Side-chain swaps in a minibinder against a GreA/GreB C-terminal domain

The surface this binder covers is made of strands, a short stretch of helix and the loops around them, mixing aromatic and aliphatic side chains with polar and acidic ones. It belongs to a transcription elongation factor GreA/GreB C-terminal domain-containing protein from Bacillales. The binder is a helical protein of 94 residues.

Target: MSHSLLHQDVKLQLVSQLVYFDEEKTRFLDHYFPDHGRERNKVEQVLFVYSSVLEKIVNDFNETTLHSSVIIGSRVKLRYLDDDYEESYTIVFPQQTDAGQNRISFLSPIGMQLLMTKKGETYGLIVPSGEIKVKIEEVAYDNCGQI

Starting binder: SREAAEARAARILYQLTDEELVNLARVFVRRGYVPEERARRLREQAEELEDAFPPSREQAEVFERFLGRLSPSEREALARQLVEVLAEVIEARR

Modelled complex:
Amino acid sequence: MSHSLLHQDVKLQLVSQLVYFDEEKTRFLDHYFPDHGRERNKVEQVLFVYSSVLEKIVNDFNETTLHSSVIIGSRVKLRYLDDDYEESYTIVFPQQTDAGQNRISFLSPIGMQLLMTKKGETYGLIVPSGEIKVKIEEVAYDNCGQI
Amino acid sequence: SREAAEARAARILYQLTDEELVNLARVFVRRGYVPEERARRLREQAEELEDAFPPSREQAEVFERFLGRLSPSEREALARQLVEVLAEVIEARR
């Protein structure tokens, strides 16, 4: 019973994200990307795919699907393969960031590229210094998907 | 070490949005953590991006606490790399 209630709160967070990206996407994009340039278009495409992934999680809602892919609100433990350094981040909406607690915006360079990644897989991420290789060690939804 | 401070600085900057980068620059300038020439460069960059990314008091408070916990060498590495990253942000927006 208590686990079921906690899962319903999580499901409502995810539904809130879906509704937000359906109803407020243009306003959101205009606010964060006022120049209407290439980066705005890239983010819009990411959000389209993200909404699809989120719908699948909501429609088949359980512990396995909830923690299967990095979404906004997930905690991610990753390993930087070049220097064997591990760090955990929580992916959040821009208004929920806190660099001191490793709460990073999904709009940041690494946050955006971590969306929809999966545990156990290795990814090349593009950052200002070039390409870095990371392995996703752990993924767990951590109730941090508030808008 | 110097290499560790540089790597940490790079990782910090990967985590920040363009808005956060500009507000971090403003905190460096306000706190006097950087030599005058770097402060001038960061201030010019922040002014150029001010229309798109106006000052955020909330982010300034977060970054002020965050920078206060870094070592001087970590702050120096971060400020140096921030100048380079903001130059790229500005160029990409032209």

All structures here are computed, and each change in binding is a model's judgment of the predicted interface, with nothing measured. Each step applies one or more swaps to the working design, the best binder so far, and is compared with it.

1. What does R11Y do in the binder's first helix? Result: The variant is far less likely to bind, by the model. Binder R11 lies against target Y80 and Y85 and forms a salt bridge with D83. Tyrosine lacks the positive charge for that bridge, which may be why the model cannot place the variant reliably.

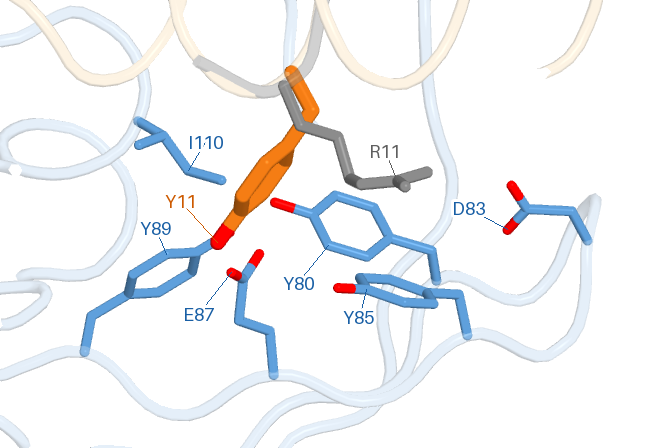
R11Y overlaid on the earlier pose, with the old side chain gray, the new one orange and target residues, including Y80, D83 and Y85, blue. Here and below, any dashes link polar atoms that lie close in one sampled model; a bond that most other predictions lack is treated as absent in the text.

2. What about V85M/R93A, both in helix 5? Result: The pair is predicted to destabilize the complex greatly. Binder V85 has no lasting target contact, while R93 pairs with target D35. No dependable arrangement emerges, and either the lost bridge or the bulkier methionine could be responsible.

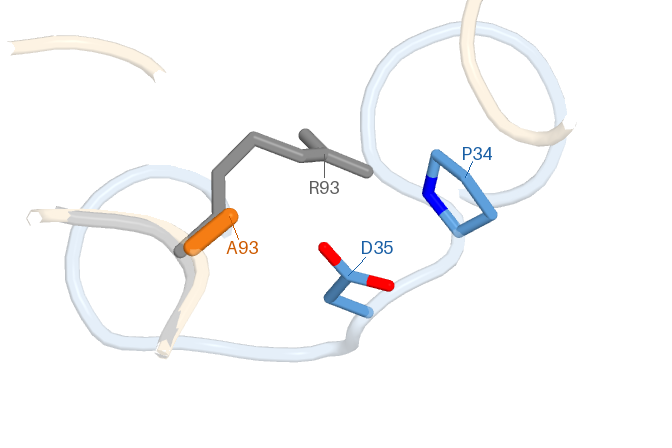
R93A overlaid on the earlier pose beside target P34 and D35.

3. How does E48A fare in helix 3? Result: By the model, binding becomes less likely. Binder E48 has no regular partner on the target, and the variant's placement is uncertain, so the contacts do not explain the loss.

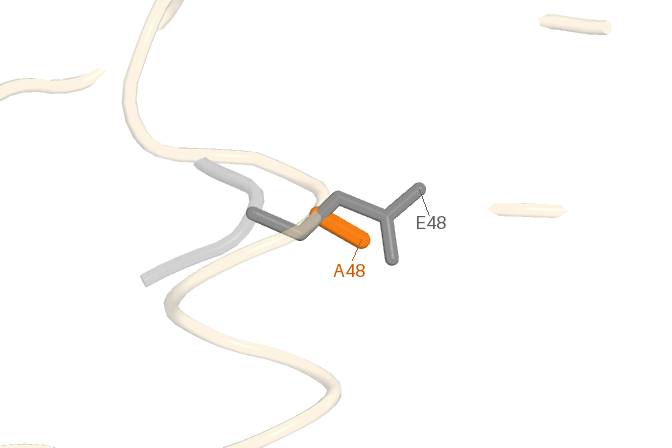
E48A, with no target residue near enough to draw.

4. What follows from Y14A/R93K, in helices 1 and 5? Result: These swaps are predicted to destabilize the complex. Binder Y14 rests against target I110, V127, P128 and I132, hydrogen-bonds to S129, and joins its backbone to that of I110. Alanine has less reach, and lysine keeps the charge that faces target D35 but changes its geometry. The variant has no clear placement, and the two effects cannot be separated.

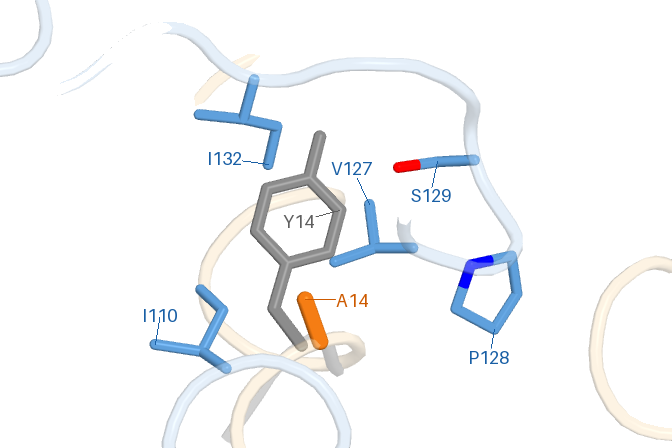
Y14A near target I110, V127, P128, S129 and I132.

5. And Y14H/F63L, in helices 1 and 4? Result: The model rates this variant much less likely to bind and cannot settle where it sits. Histidine puts a smaller, more polar ring among largely nonpolar neighbors. Binder F63 only grazes target A99, but its swap may contribute too.

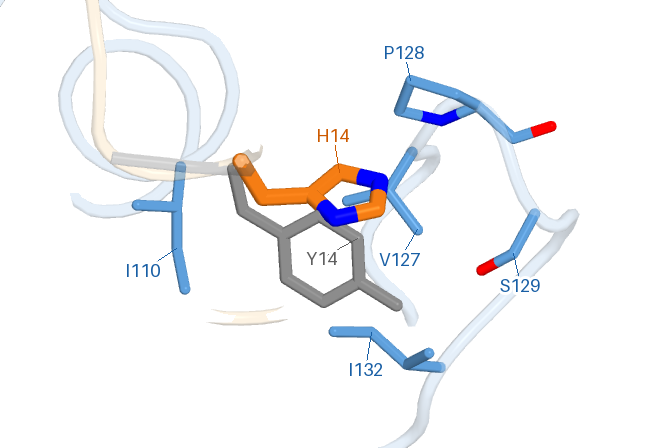
Y14H overlaid on the earlier pose near target I110, V127 and P128.

6. What happens with R11F in helix 1? Result: A large destabilization is predicted, with no trustworthy bound structure. Phenylalanine could in principle stack with target Y80 and Y85, but it offers D83 neither a charge nor a hydrogen bond, a plausible cause.

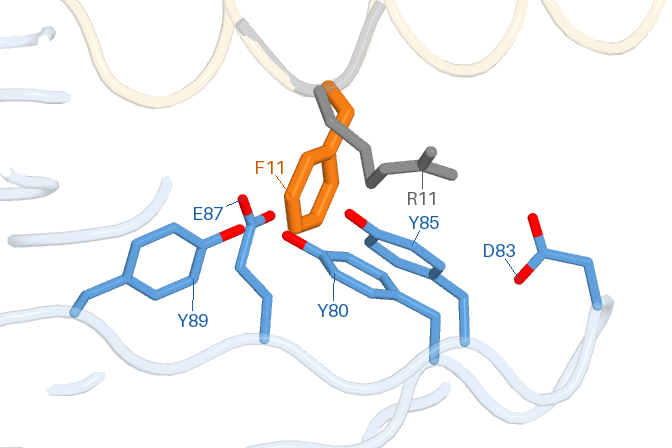
R11F overlaid on the earlier pose near target Y80, D83 and Y85.

7. How does R11W compare with the working design? Result: It is far less likely to bind, by the model, and its position is unresolved. Tryptophan adds bulk and gives up the bridge to target D83. The aromatic swaps together suggest that this site prefers a flexible, positive side chain.

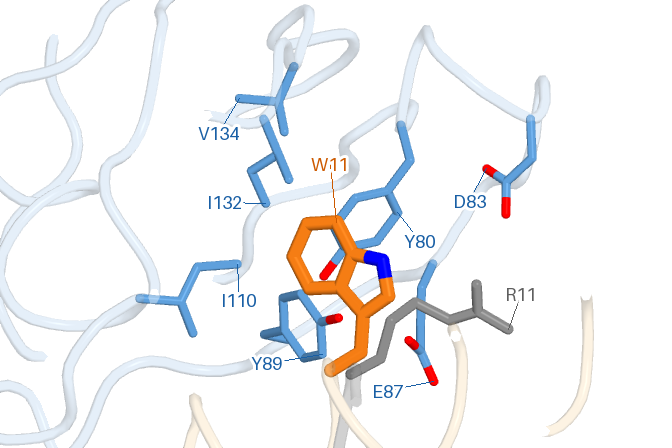
R11W overlaid on the earlier pose near target Y80, D83 and Y89.

8. What does Y14V do in helix 1? Result: It is predicted to destabilize the complex severely, leaving no reliable placement. Valine cannot span the tyrosine's contacts from target I110 to I132. Its branching near the backbone also suits helices poorly and might disturb the backbone bond to I110.

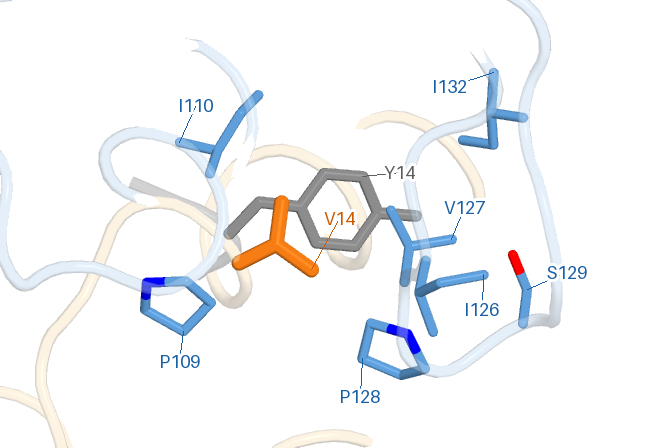
Y14V near target P109, I110, V127 and I132.

9. What comes of V62Q/F66L, both in helix 4? Result: The binder is more likely to bind, by the model. Where V62 only brushes target D98 and A99, Q62 hydrogen-bonds to the backbone of T97. L66 touches target A99 more lightly than F66, and binder Y14 gains contact with target Y80. The new hydrogen bond is a plausible cause, though neither swap is tested alone. This becomes the working design.

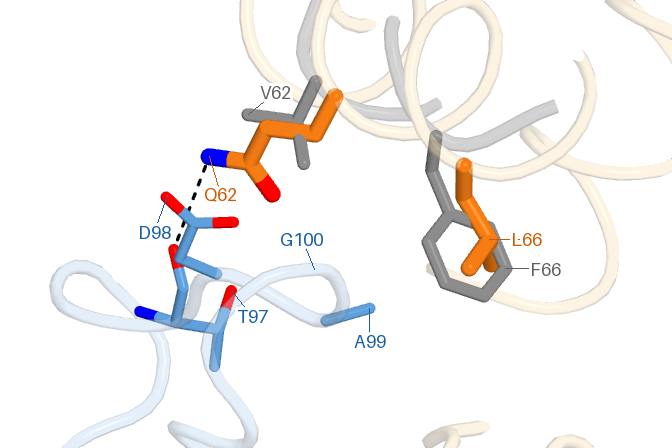
V62Q/F66L beside target T97, D98, A99 and G100.

10. Where does R11F/L66I, in helices 1 and 4, lead? Result: The predicted complex is far less stable, and its arrangement is in doubt. Binder L66 has only a light touch on target A99 to lose. Removing the bridge from R11 to target D83 probably matters more, given step 6.

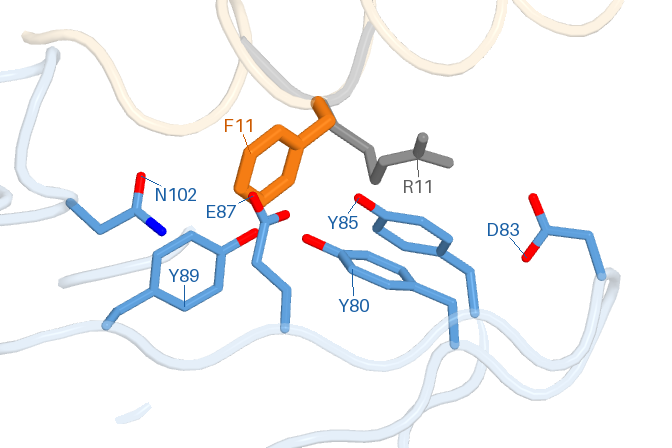
R11F overlaid on the earlier pose among target Y80, D83 and Y85.

11. What is the effect of Q15Y in helix 1? Result: Binding is much less likely, by the model. Binder Q15 fits against target Y89 and I104 and makes a backbone hydrogen bond with S108. A rigid ring may crowd this spot, although there is no credible bound structure to confirm it.

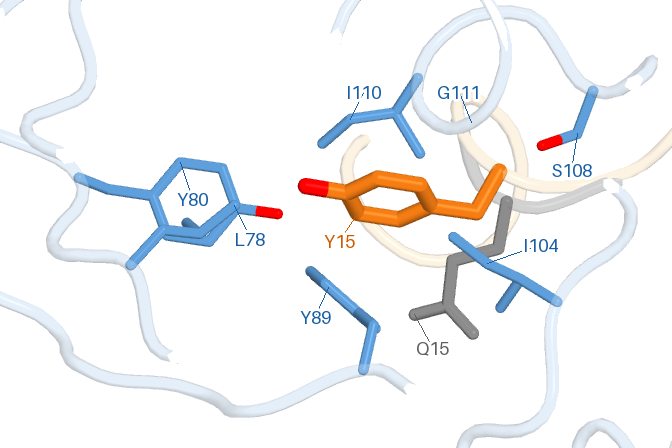
Q15Y overlaid on the earlier pose near target Y89, I104 and S108.

12. How about E88W in helix 5? Result: Predicted stability is essentially unchanged. Binder E88 skims target P128, and W88 finds no consistent partner. Elsewhere, binder R65 gains a salt bridge with target D98, and binder R69 meets target G100 and bonds to its backbone, without net benefit. The swap is not kept.

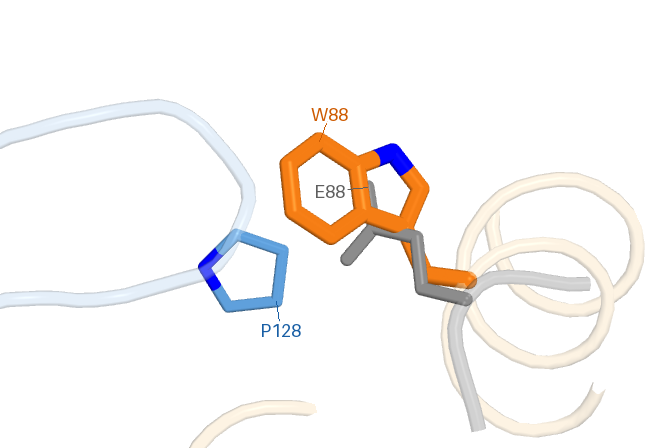
E88W beside target P128.

13. What does A10M/L66F do, in helices 1 and 4? Result: It is predicted to stabilize the complex greatly. Binder A10 has no lasting contact, M10 just reaches target S129, and the restored F66 settles against A99. Binder Q15 gains a hydrogen bond to target Y89 and contact with I110, and binder E20 leans on target T97. Meanwhile, binder Y14 loses its links to target Y80, S129 and I132. Better packing may explain the gain, but neither swap can claim it alone. Both enter the working design.

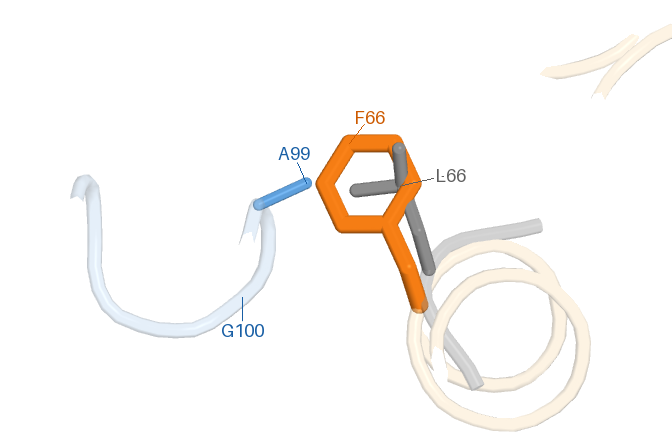
L66F beside target A99 and G100.

14. And A7G/L16T, in helix 1 and the following loop? Result: The model finds the variant less likely to bind. Binder position 7 loses a faint touch on target D83, while position 16 still grazes S108 and P109. Binder Y14 regains target S129 and I132, but binder E20 loses its packing with T97. These mixed changes give no clear explanation, though glycine may loosen the helix here.

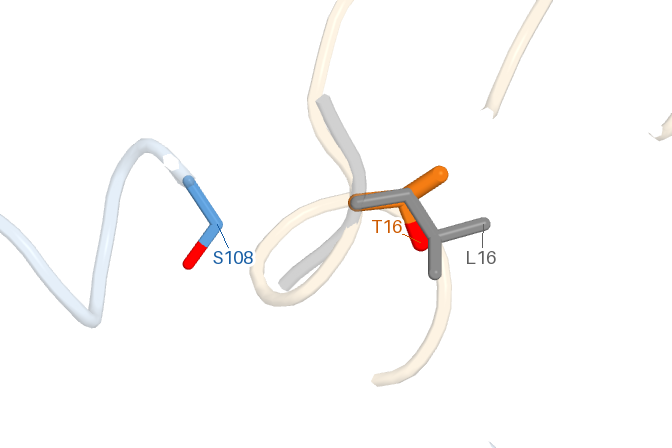
L16T beside target S108.

15. What happens with L16S/Q62Y, in that loop and helix 4? Result: Strong destabilization is predicted, and the binder has no convincing placement. Binder L16 only skims target S108 and P109, whereas Q62 bonds to the T97 backbone. Tyrosine may fit that bond poorly, or serine may unsettle the binder's loop.

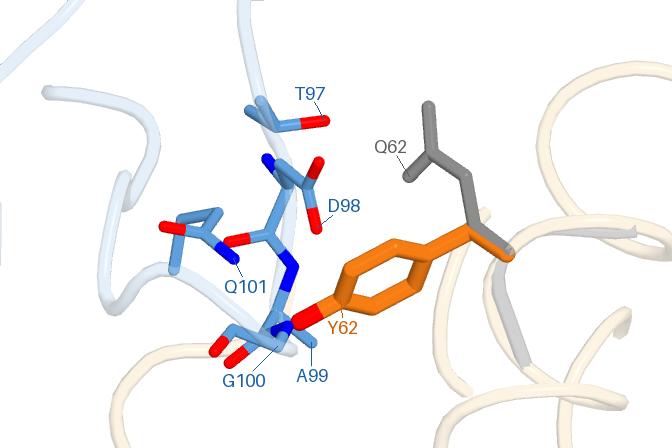
Q62Y overlaid on the earlier pose near target T97, D98 and A99.

16. What does Y14G do in helix 1? Result: The variant is more likely to bind, by the model, and becomes the working design. Glycine gives up the ring's packing with target P109, I110, V127 and P128 but keeps the backbone bond to I110. Binder M10 now lies against target V127, G130 and I132, while binder Q15 and E20 lose packing with I110 and T97, respectively. Methionine seems to take over space the ring vacates, an option missing from the earlier swaps at position 14, which have alanine at 10.

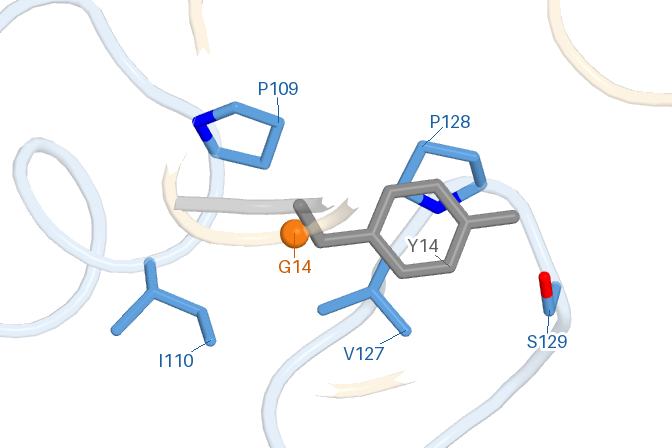
Y14G near target P109, I110, V127, P128 and S129.

The best design overall carries A10M/Y14G/V62Q. By the model, it is far more likely to bind than the start, and its interface is predicted with confidence.

Final binder: SREAAEARAMRILGQLTDEELVNLARVFVRRGYVPEERARRLREQAEELEDAFPPSREQAEQFERFLGRLSPSEREALARQLVEVLAEVIEARR

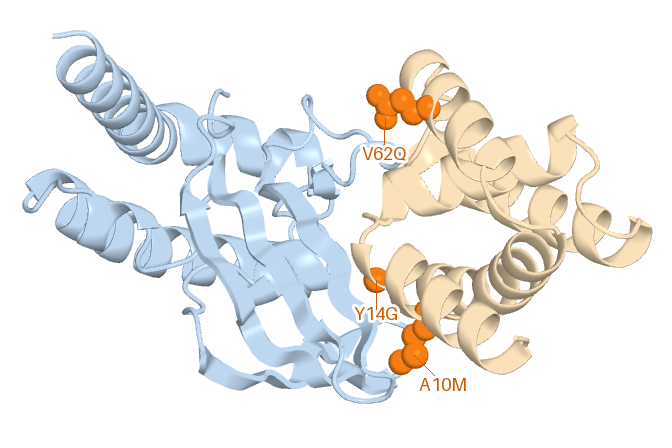
The final complex, with the target pale blue, the binder pale orange and the side chains that differ from the start as orange spheres.

What, then, does this target want from a binder? The predictions favor an interface centered on helix 1. Binder R11 supplies a positive charge for target D83 and a long chain for Y80 and Y85. Binder Q15 offers a slender polar side chain to target Y89 and I104. The nonpolar patch around target V127 and I132 is best served by binder M10 together with G14, whose backbone bonds to I110.

Around that center, the favored design presents hydrogen-bonding E20 and Q62 to target T97, and aromatic F63 and F66 to target A99. Binder T17 rests on target L107 and S108, while binder Q81, V85 and R93 meet target S129, P128 and D35, respectively. None of these outer positions is tested alone, so their individual worth is less certain.

The predictions disfavor aromatic rings at binder positions 11 and 15, and shrinking Y14 without another side chain to cover its patch. They also suggest caution away from the interface, where even E48A carries a predicted cost.